A binder for the copper chaperone NosL, here from the Bacteroidota/Chlorobiota group, has to satisfy several kinds of chemistry at once. The site consists largely of loops and helices, where leucine, methionine and cysteine lie among charged side chains and exposed peptide groups. Covering the nonpolar parts risks burying the polar ones without a partner.

Target sequence: MKKVRNRMILLLLAAAMGLTNSACSTDPEEINFGVDQCSLCRMNISEHRFGAEIVTKKGKIFKYDAAECMLNALSLGNVNYNDAAGFYVIDASNPKQLTEGVTASYLISEKLPSPMGANLSAYSKRSDAEVKQKEHGGELKSWEDLLVKFKVR

Starting nanobody: QVQLQESGGGSVQPGGSLTLSCAASGYTNSVYVFGWFRQAPGKENEGVAAILDYFDFTTYADSVKGRFTISRDNAKDTVYLRMNSLKPEDTAIYYCASSKVPKGTGYTYEYWGQGTQVTVSS

All structures here are predictions, and every effect on binding is assessed from their computed interfaces rather than measured. Residues are numbered sequentially along each chain, not by an antibody scheme, and belong to the binder unless marked as the target's.

## Step 1: Y54W+T59I+T105I

The combination Y54W+T59I+T105I scores below the starting design. Originally, Y54 in CDR2 rests against target L76, while T59 touches target C41, M43 and M116 and hydrogen-bonds to target D65. T105 in CDR3 pairs its backbone with that of target N78. Isoleucine lacks threonine's hydroxyl, which may matter at 59, but the variant cannot be placed reliably and no single substitution can be blamed.

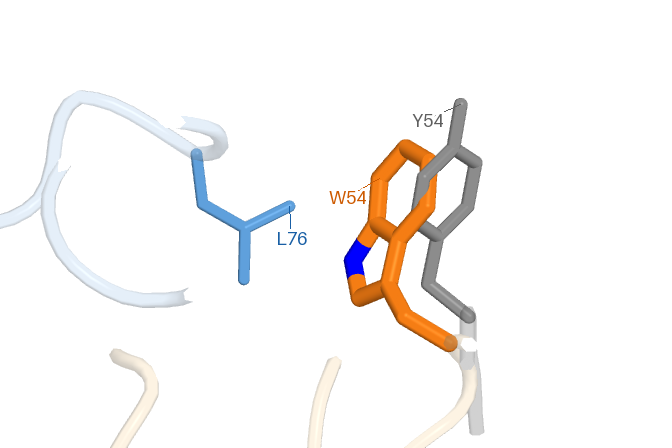
Y54W laid onto the earlier pose beside target L76, with the old side chain gray, the new one orange and the target blue. Throughout, dashed lines are the polar contacts of just the one model drawn; a bond that most other predictions lack is treated as absent in the text.

## Step 2: T58R

T58R scores above the starting design and is kept. This CDR2 position only grazes target P115 and M116 with either side chain, and a faint contact with target G117 disappears. Nearby, F55 gains contact with target L76. The benefit may be indirect, since the arginine's own contacts do not explain it.

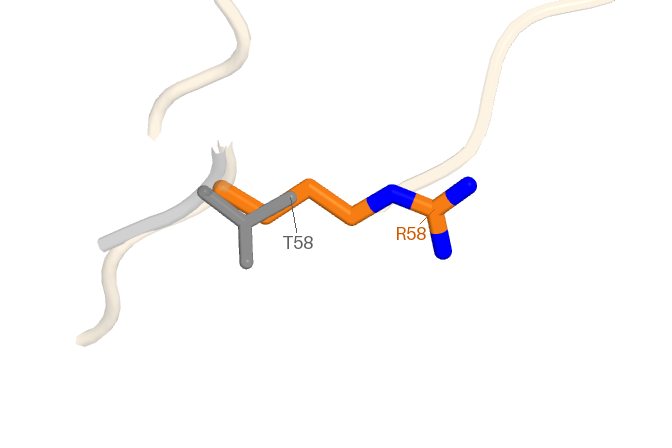
T58R, with no target residue near enough to be drawn.

## Step 3: V101N

With V101N, the nanobody scores below the best design so far. V101 in CDR3 lies against target L40, L76 and N78, whereas the variant has no dependable binding geometry. A polar amide is probably a poor exchange for a hydrocarbon beside two leucines, so valine stays.

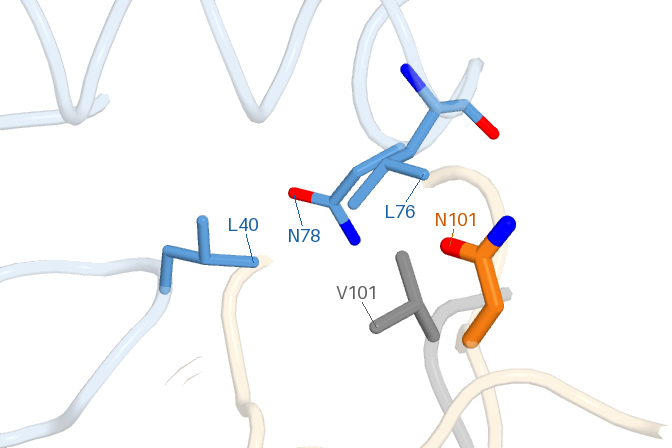
V101N laid onto the earlier pose, with target L40, L76 and N78.

## Step 4: S99I

S99I scores far above the best design so far and is carried forward. Serine at this CDR3 position has no consistent partner, but isoleucine reaches target R42, which also gains a salt bridge from E110. An arginine offers a hydrocarbon stem as well as a charge, and engaging both plausibly explains the gain. It comes despite the loss of L52's contact with target L76 and of two hydrogen bonds, from D62 to target S46 and from Y109 to the backbone of target C41.

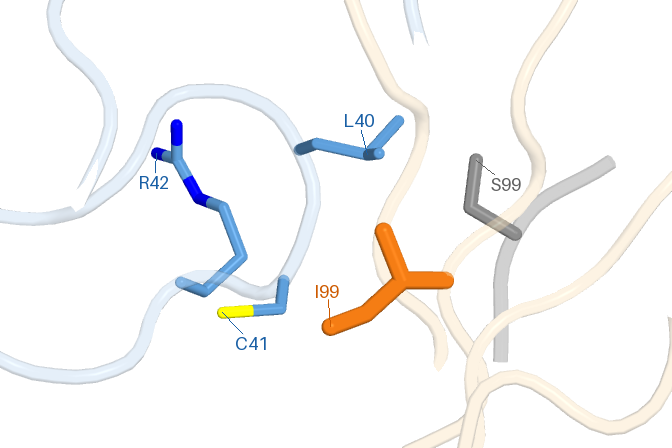
S99I with target L40, C41 and R42.

## Step 5: G106Q

The G106Q variant scores far below the best design so far. G106 in CDR3 shares a backbone hydrogen bond with target N78; with glutamine, no convincing complex emerges. Glycine takes little room and permits unusual backbone angles, and either property could be important here.

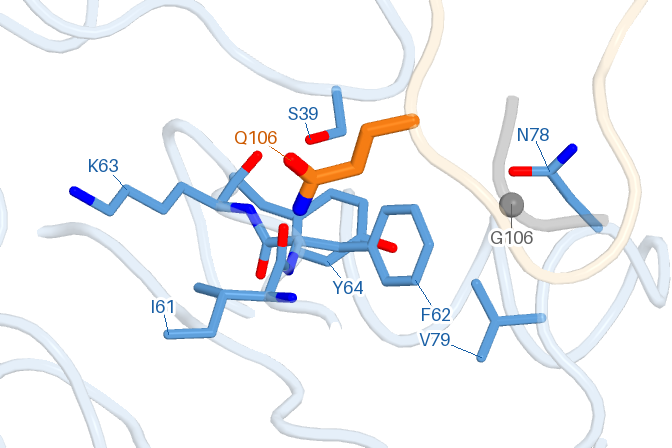
G106Q laid onto the earlier pose, near target S39, F62, N78 and V79.

## Step 6: F57Y

F57Y adds one hydroxyl to CDR2 and scores below the best design so far. Phenylalanine contacts target N72 and M116, and tyrosine keeps both while adding target E68, A118 and F150. Phenylalanine reaches those three in other models, however, so the contacts do not explain the drop. One possibility is the cost of taking the hydroxyl out of water.

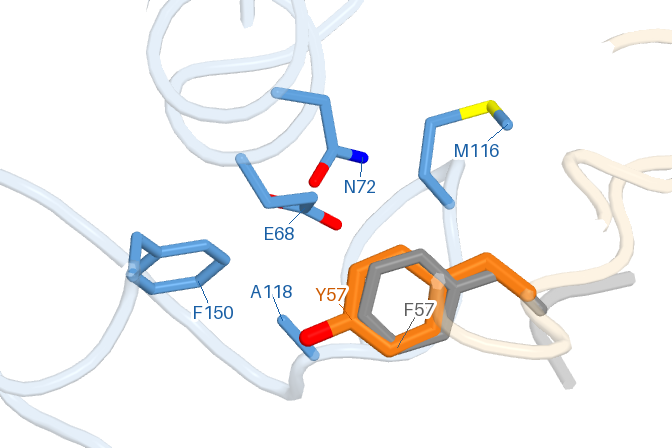
F57Y among target E68, N72, M116, A118 and F150.

## Step 7: T108S

T108S, in CDR3, scores below the best design so far. Threonine only brushes target S39, L40 and R42, while serine hydrogen-bonds to the backbone of target S39. That bond is no special advantage, because threonine makes it in later models. Its extra methyl group may help to shape the loop or fill space.

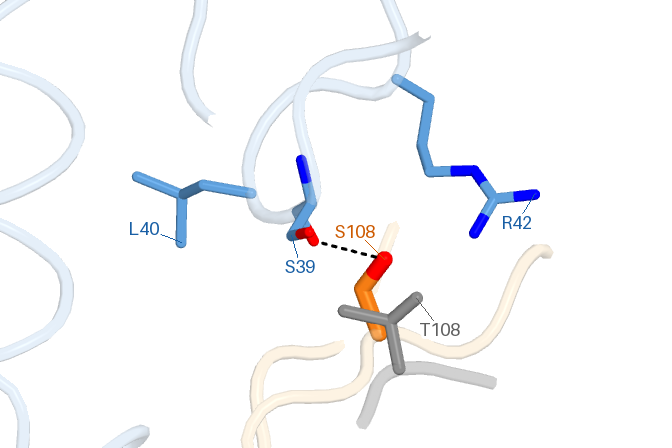
T108S beside target S39, L40 and R42.

## Step 8: V31T+F55V+T105F

Together, V31T+F55V+T105F score far below the best design so far. Position 31 in CDR1 touches target L76 before and after. V55 gives up the ring's contacts with target N72 and L76. F105 meets target T56, F62 and D83, but the backbone bond from 105 to target N78 is gone, as is Y107's contact with target K60. Any of these losses could contribute.

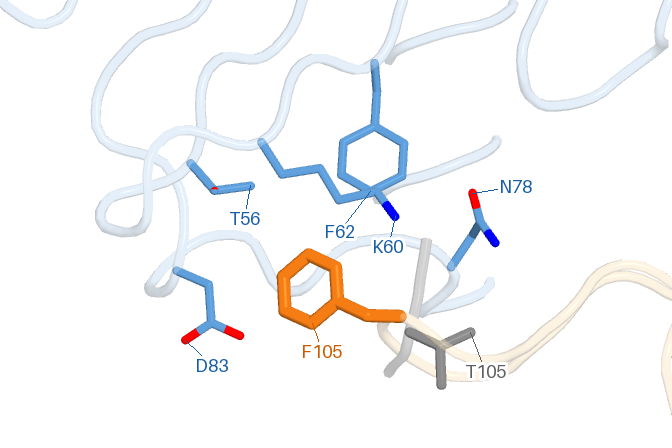
T105F with target T56, K60, F62, N78 and D83.

## Step 9: L52F

L52F scores above the best design so far and joins T58R and S99I. Leucine at this CDR2 position now makes only glancing contact with target L40 and N72. Phenylalanine settles against target L40, L76 and M116, suggesting that the larger ring bridges these nonpolar side chains better in this setting.

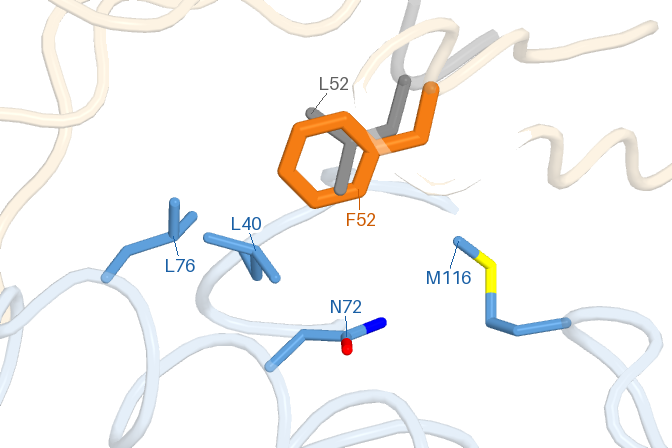
L52F with target L40, N72, L76 and M116.

## Step 10: F57M+I99S+G106R

F57M+I99S+G106R scores far below the best design so far. It removes the ring that lies against target N72, M116 and their neighbours, the isoleucine on target R42, and the glycine bonded to target N78. The resulting complex is too uncertain to read, and the three effects cannot be separated.

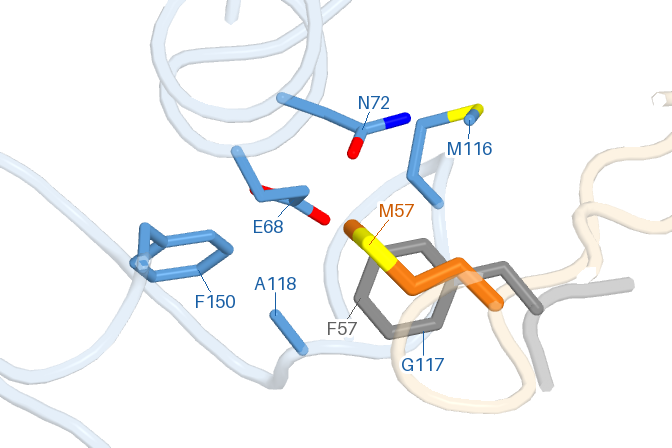
F57M with target E68, N72, M116, G117, A118 and F150.

## Step 11: I99T

On its own, I99T scores far below the best design so far. Isoleucine leans on target R42, while the threonine variant finds no trustworthy placement. Threonine is similarly branched but shorter and more polar. Since serine also does much worse than isoleucine, nonpolar bulk appears to be what counts at 99.

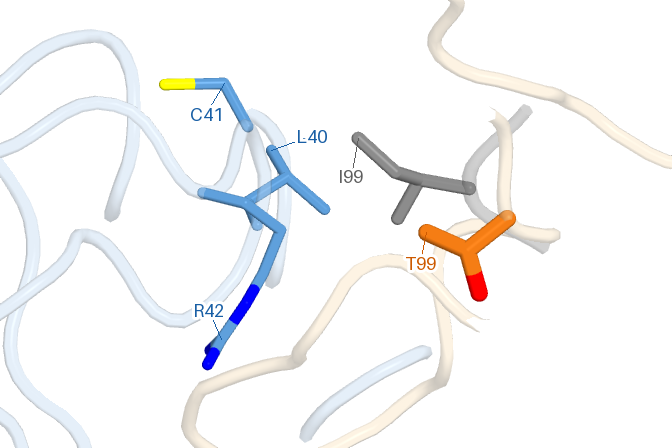
I99T laid onto the earlier pose, with target L40, C41 and R42.

## Step 12: A50L+G106Y+T108S

The design carrying A50L+G106Y+T108S scores far below the best design so far. Position 50 in CDR2 stays on target M43. Y106 retains the backbone bond to target N78, touches target F62 and V79, and hydrogen-bonds to target D83. S108 keeps the bond to target S39 and adds bonds to target R42. Meanwhile, F52 trades target L40 and L76 for C41, and F55 also leaves target L76. The new contacts may come at the expense of the overall fit, though the responsible substitution is not isolated.

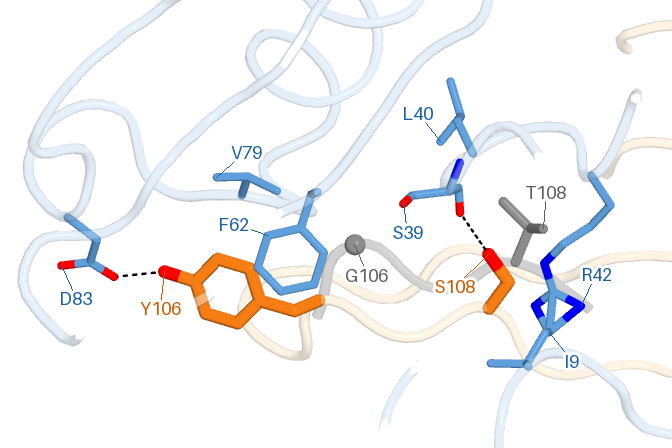
G106Y and T108S with target S39, L40, R42, F62, V79 and D83.

## Step 13: F52T+Y107E+E110R

F52T+Y107E+E110R scores above the best design so far, and all three substitutions are kept. In CDR3, E107 exchanges the tyrosine's contact with target F62 for a salt bridge to target K60, preserving its backbone hydrogen bond to target N78. The other two look unfavorable locally: T52 gives up the ring's packing and only skims target M116, while R110 still touches target R42 but replaces a salt bridge with like charges.

Elsewhere, Y32 takes over from V31 and F55 on target L76, and Y54 gains packing and a hydrogen bond with target S75. These adjustments and the new ion pair may outweigh the losses, but the credit belongs to the combination.

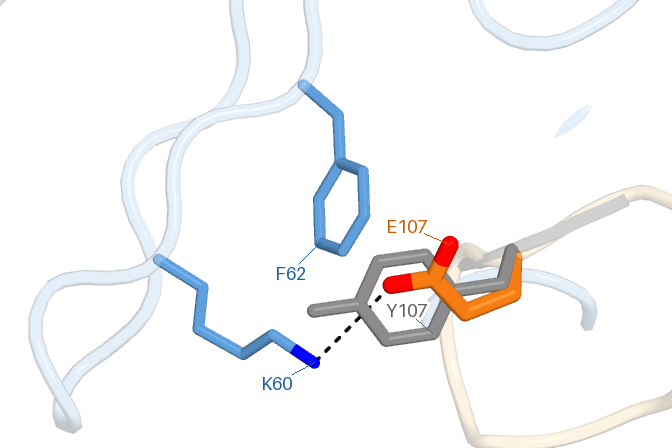
Y107E with target K60 and F62.

## Step 14: Y54I

Y54I scores about level with the best design so far and is not adopted. Isoleucine loses the tyrosine's hydrogen bond and packing with target S75 but still touches target L76. This suggests that the hydrogen bond contributes little on balance and that nonpolar contact can suffice.

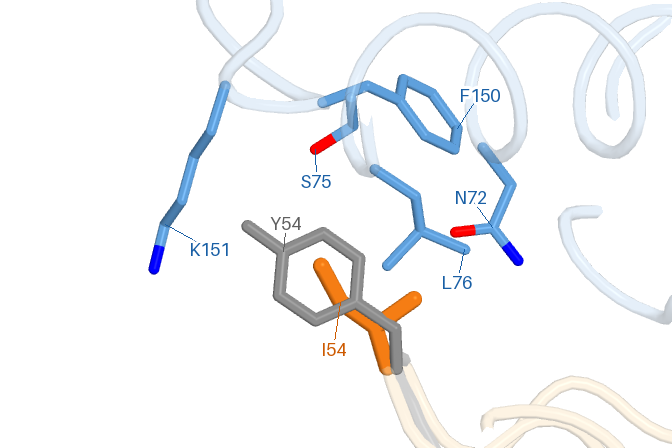
Y54I with target N72, S75, L76, F150 and K151.

## Step 15: G106S

G106S scores far below the best design so far. Serine touches and hydrogen-bonds to target S39, but the backbone bond to target N78 is lost. The changes spread: V31 replaces Y32 on target L76, T52 and T59 gain contacts with target N72 and C41 respectively, F37 leaves target R42, and Y54 loses its bond to target S75. Even a small side chain here seems to alter how the nanobody sits.

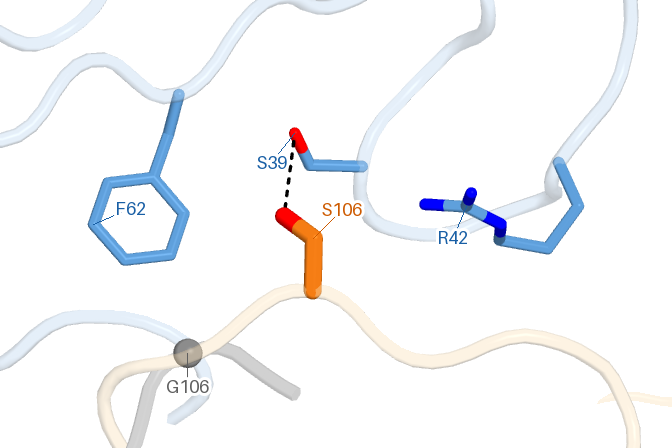
G106S with target S39, R42 and F62, the old binder laid onto the new pose.

## The resulting design

The best design overall comes from step 13. It carries L52T+T58R+S99I+Y107E+E110R relative to the start, scores far above it, and has a confidently predicted interface.

Final sequence: QVQLQESGGGSVQPGGSLTLSCAASGYTNSVYVFGWFRQAPGKENEGVAAITDYFDFRTYADSVKGRFTISRDNAKDTVYLRMNSLKPEDTAIYYCASIKVPKGTGETYRYWGQGTQVTVSS

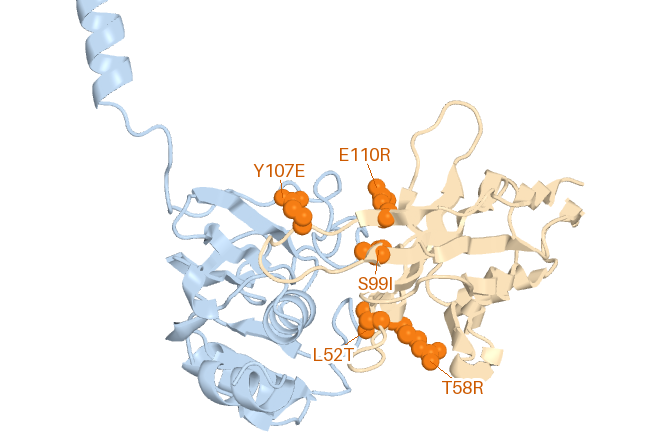
The final complex, with the target pale blue, the binder pale orange and side chains that differ from the start as orange spheres.

## What this target wants from a binder

The predictions favor a CDR3 that recognizes target G77 and N78 through its backbone, using P102 and residues 104 to 107. Glycine is preferred at 106, where every variant carrying a replacement scores far lower. Around this stretch they favor nonpolar side chains, with isoleucine at 99 against target C41 and R42 and valine at 101 against target L40, along with threonine over serine at 108.

In CDR2, the favored design places phenylalanine at 57 against target N72, M116 and F150, arginine at 58, and threonine at 59 against target M43 and M116. Position 54 accepts tyrosine or isoleucine on target L76. Salt bridges join framework K65 to target E47 and E107 to target K60, although E107 is supported only in company with T52 and R110.

The predictions disfavor small polar residues at 99, an amide at 101, a ring hydroxyl at 57 and added bulk at 106. Extra hydrogen bonds or contacts alone are a poor guide to predicted binding at this site, so each gain needs weighing against what shifts elsewhere.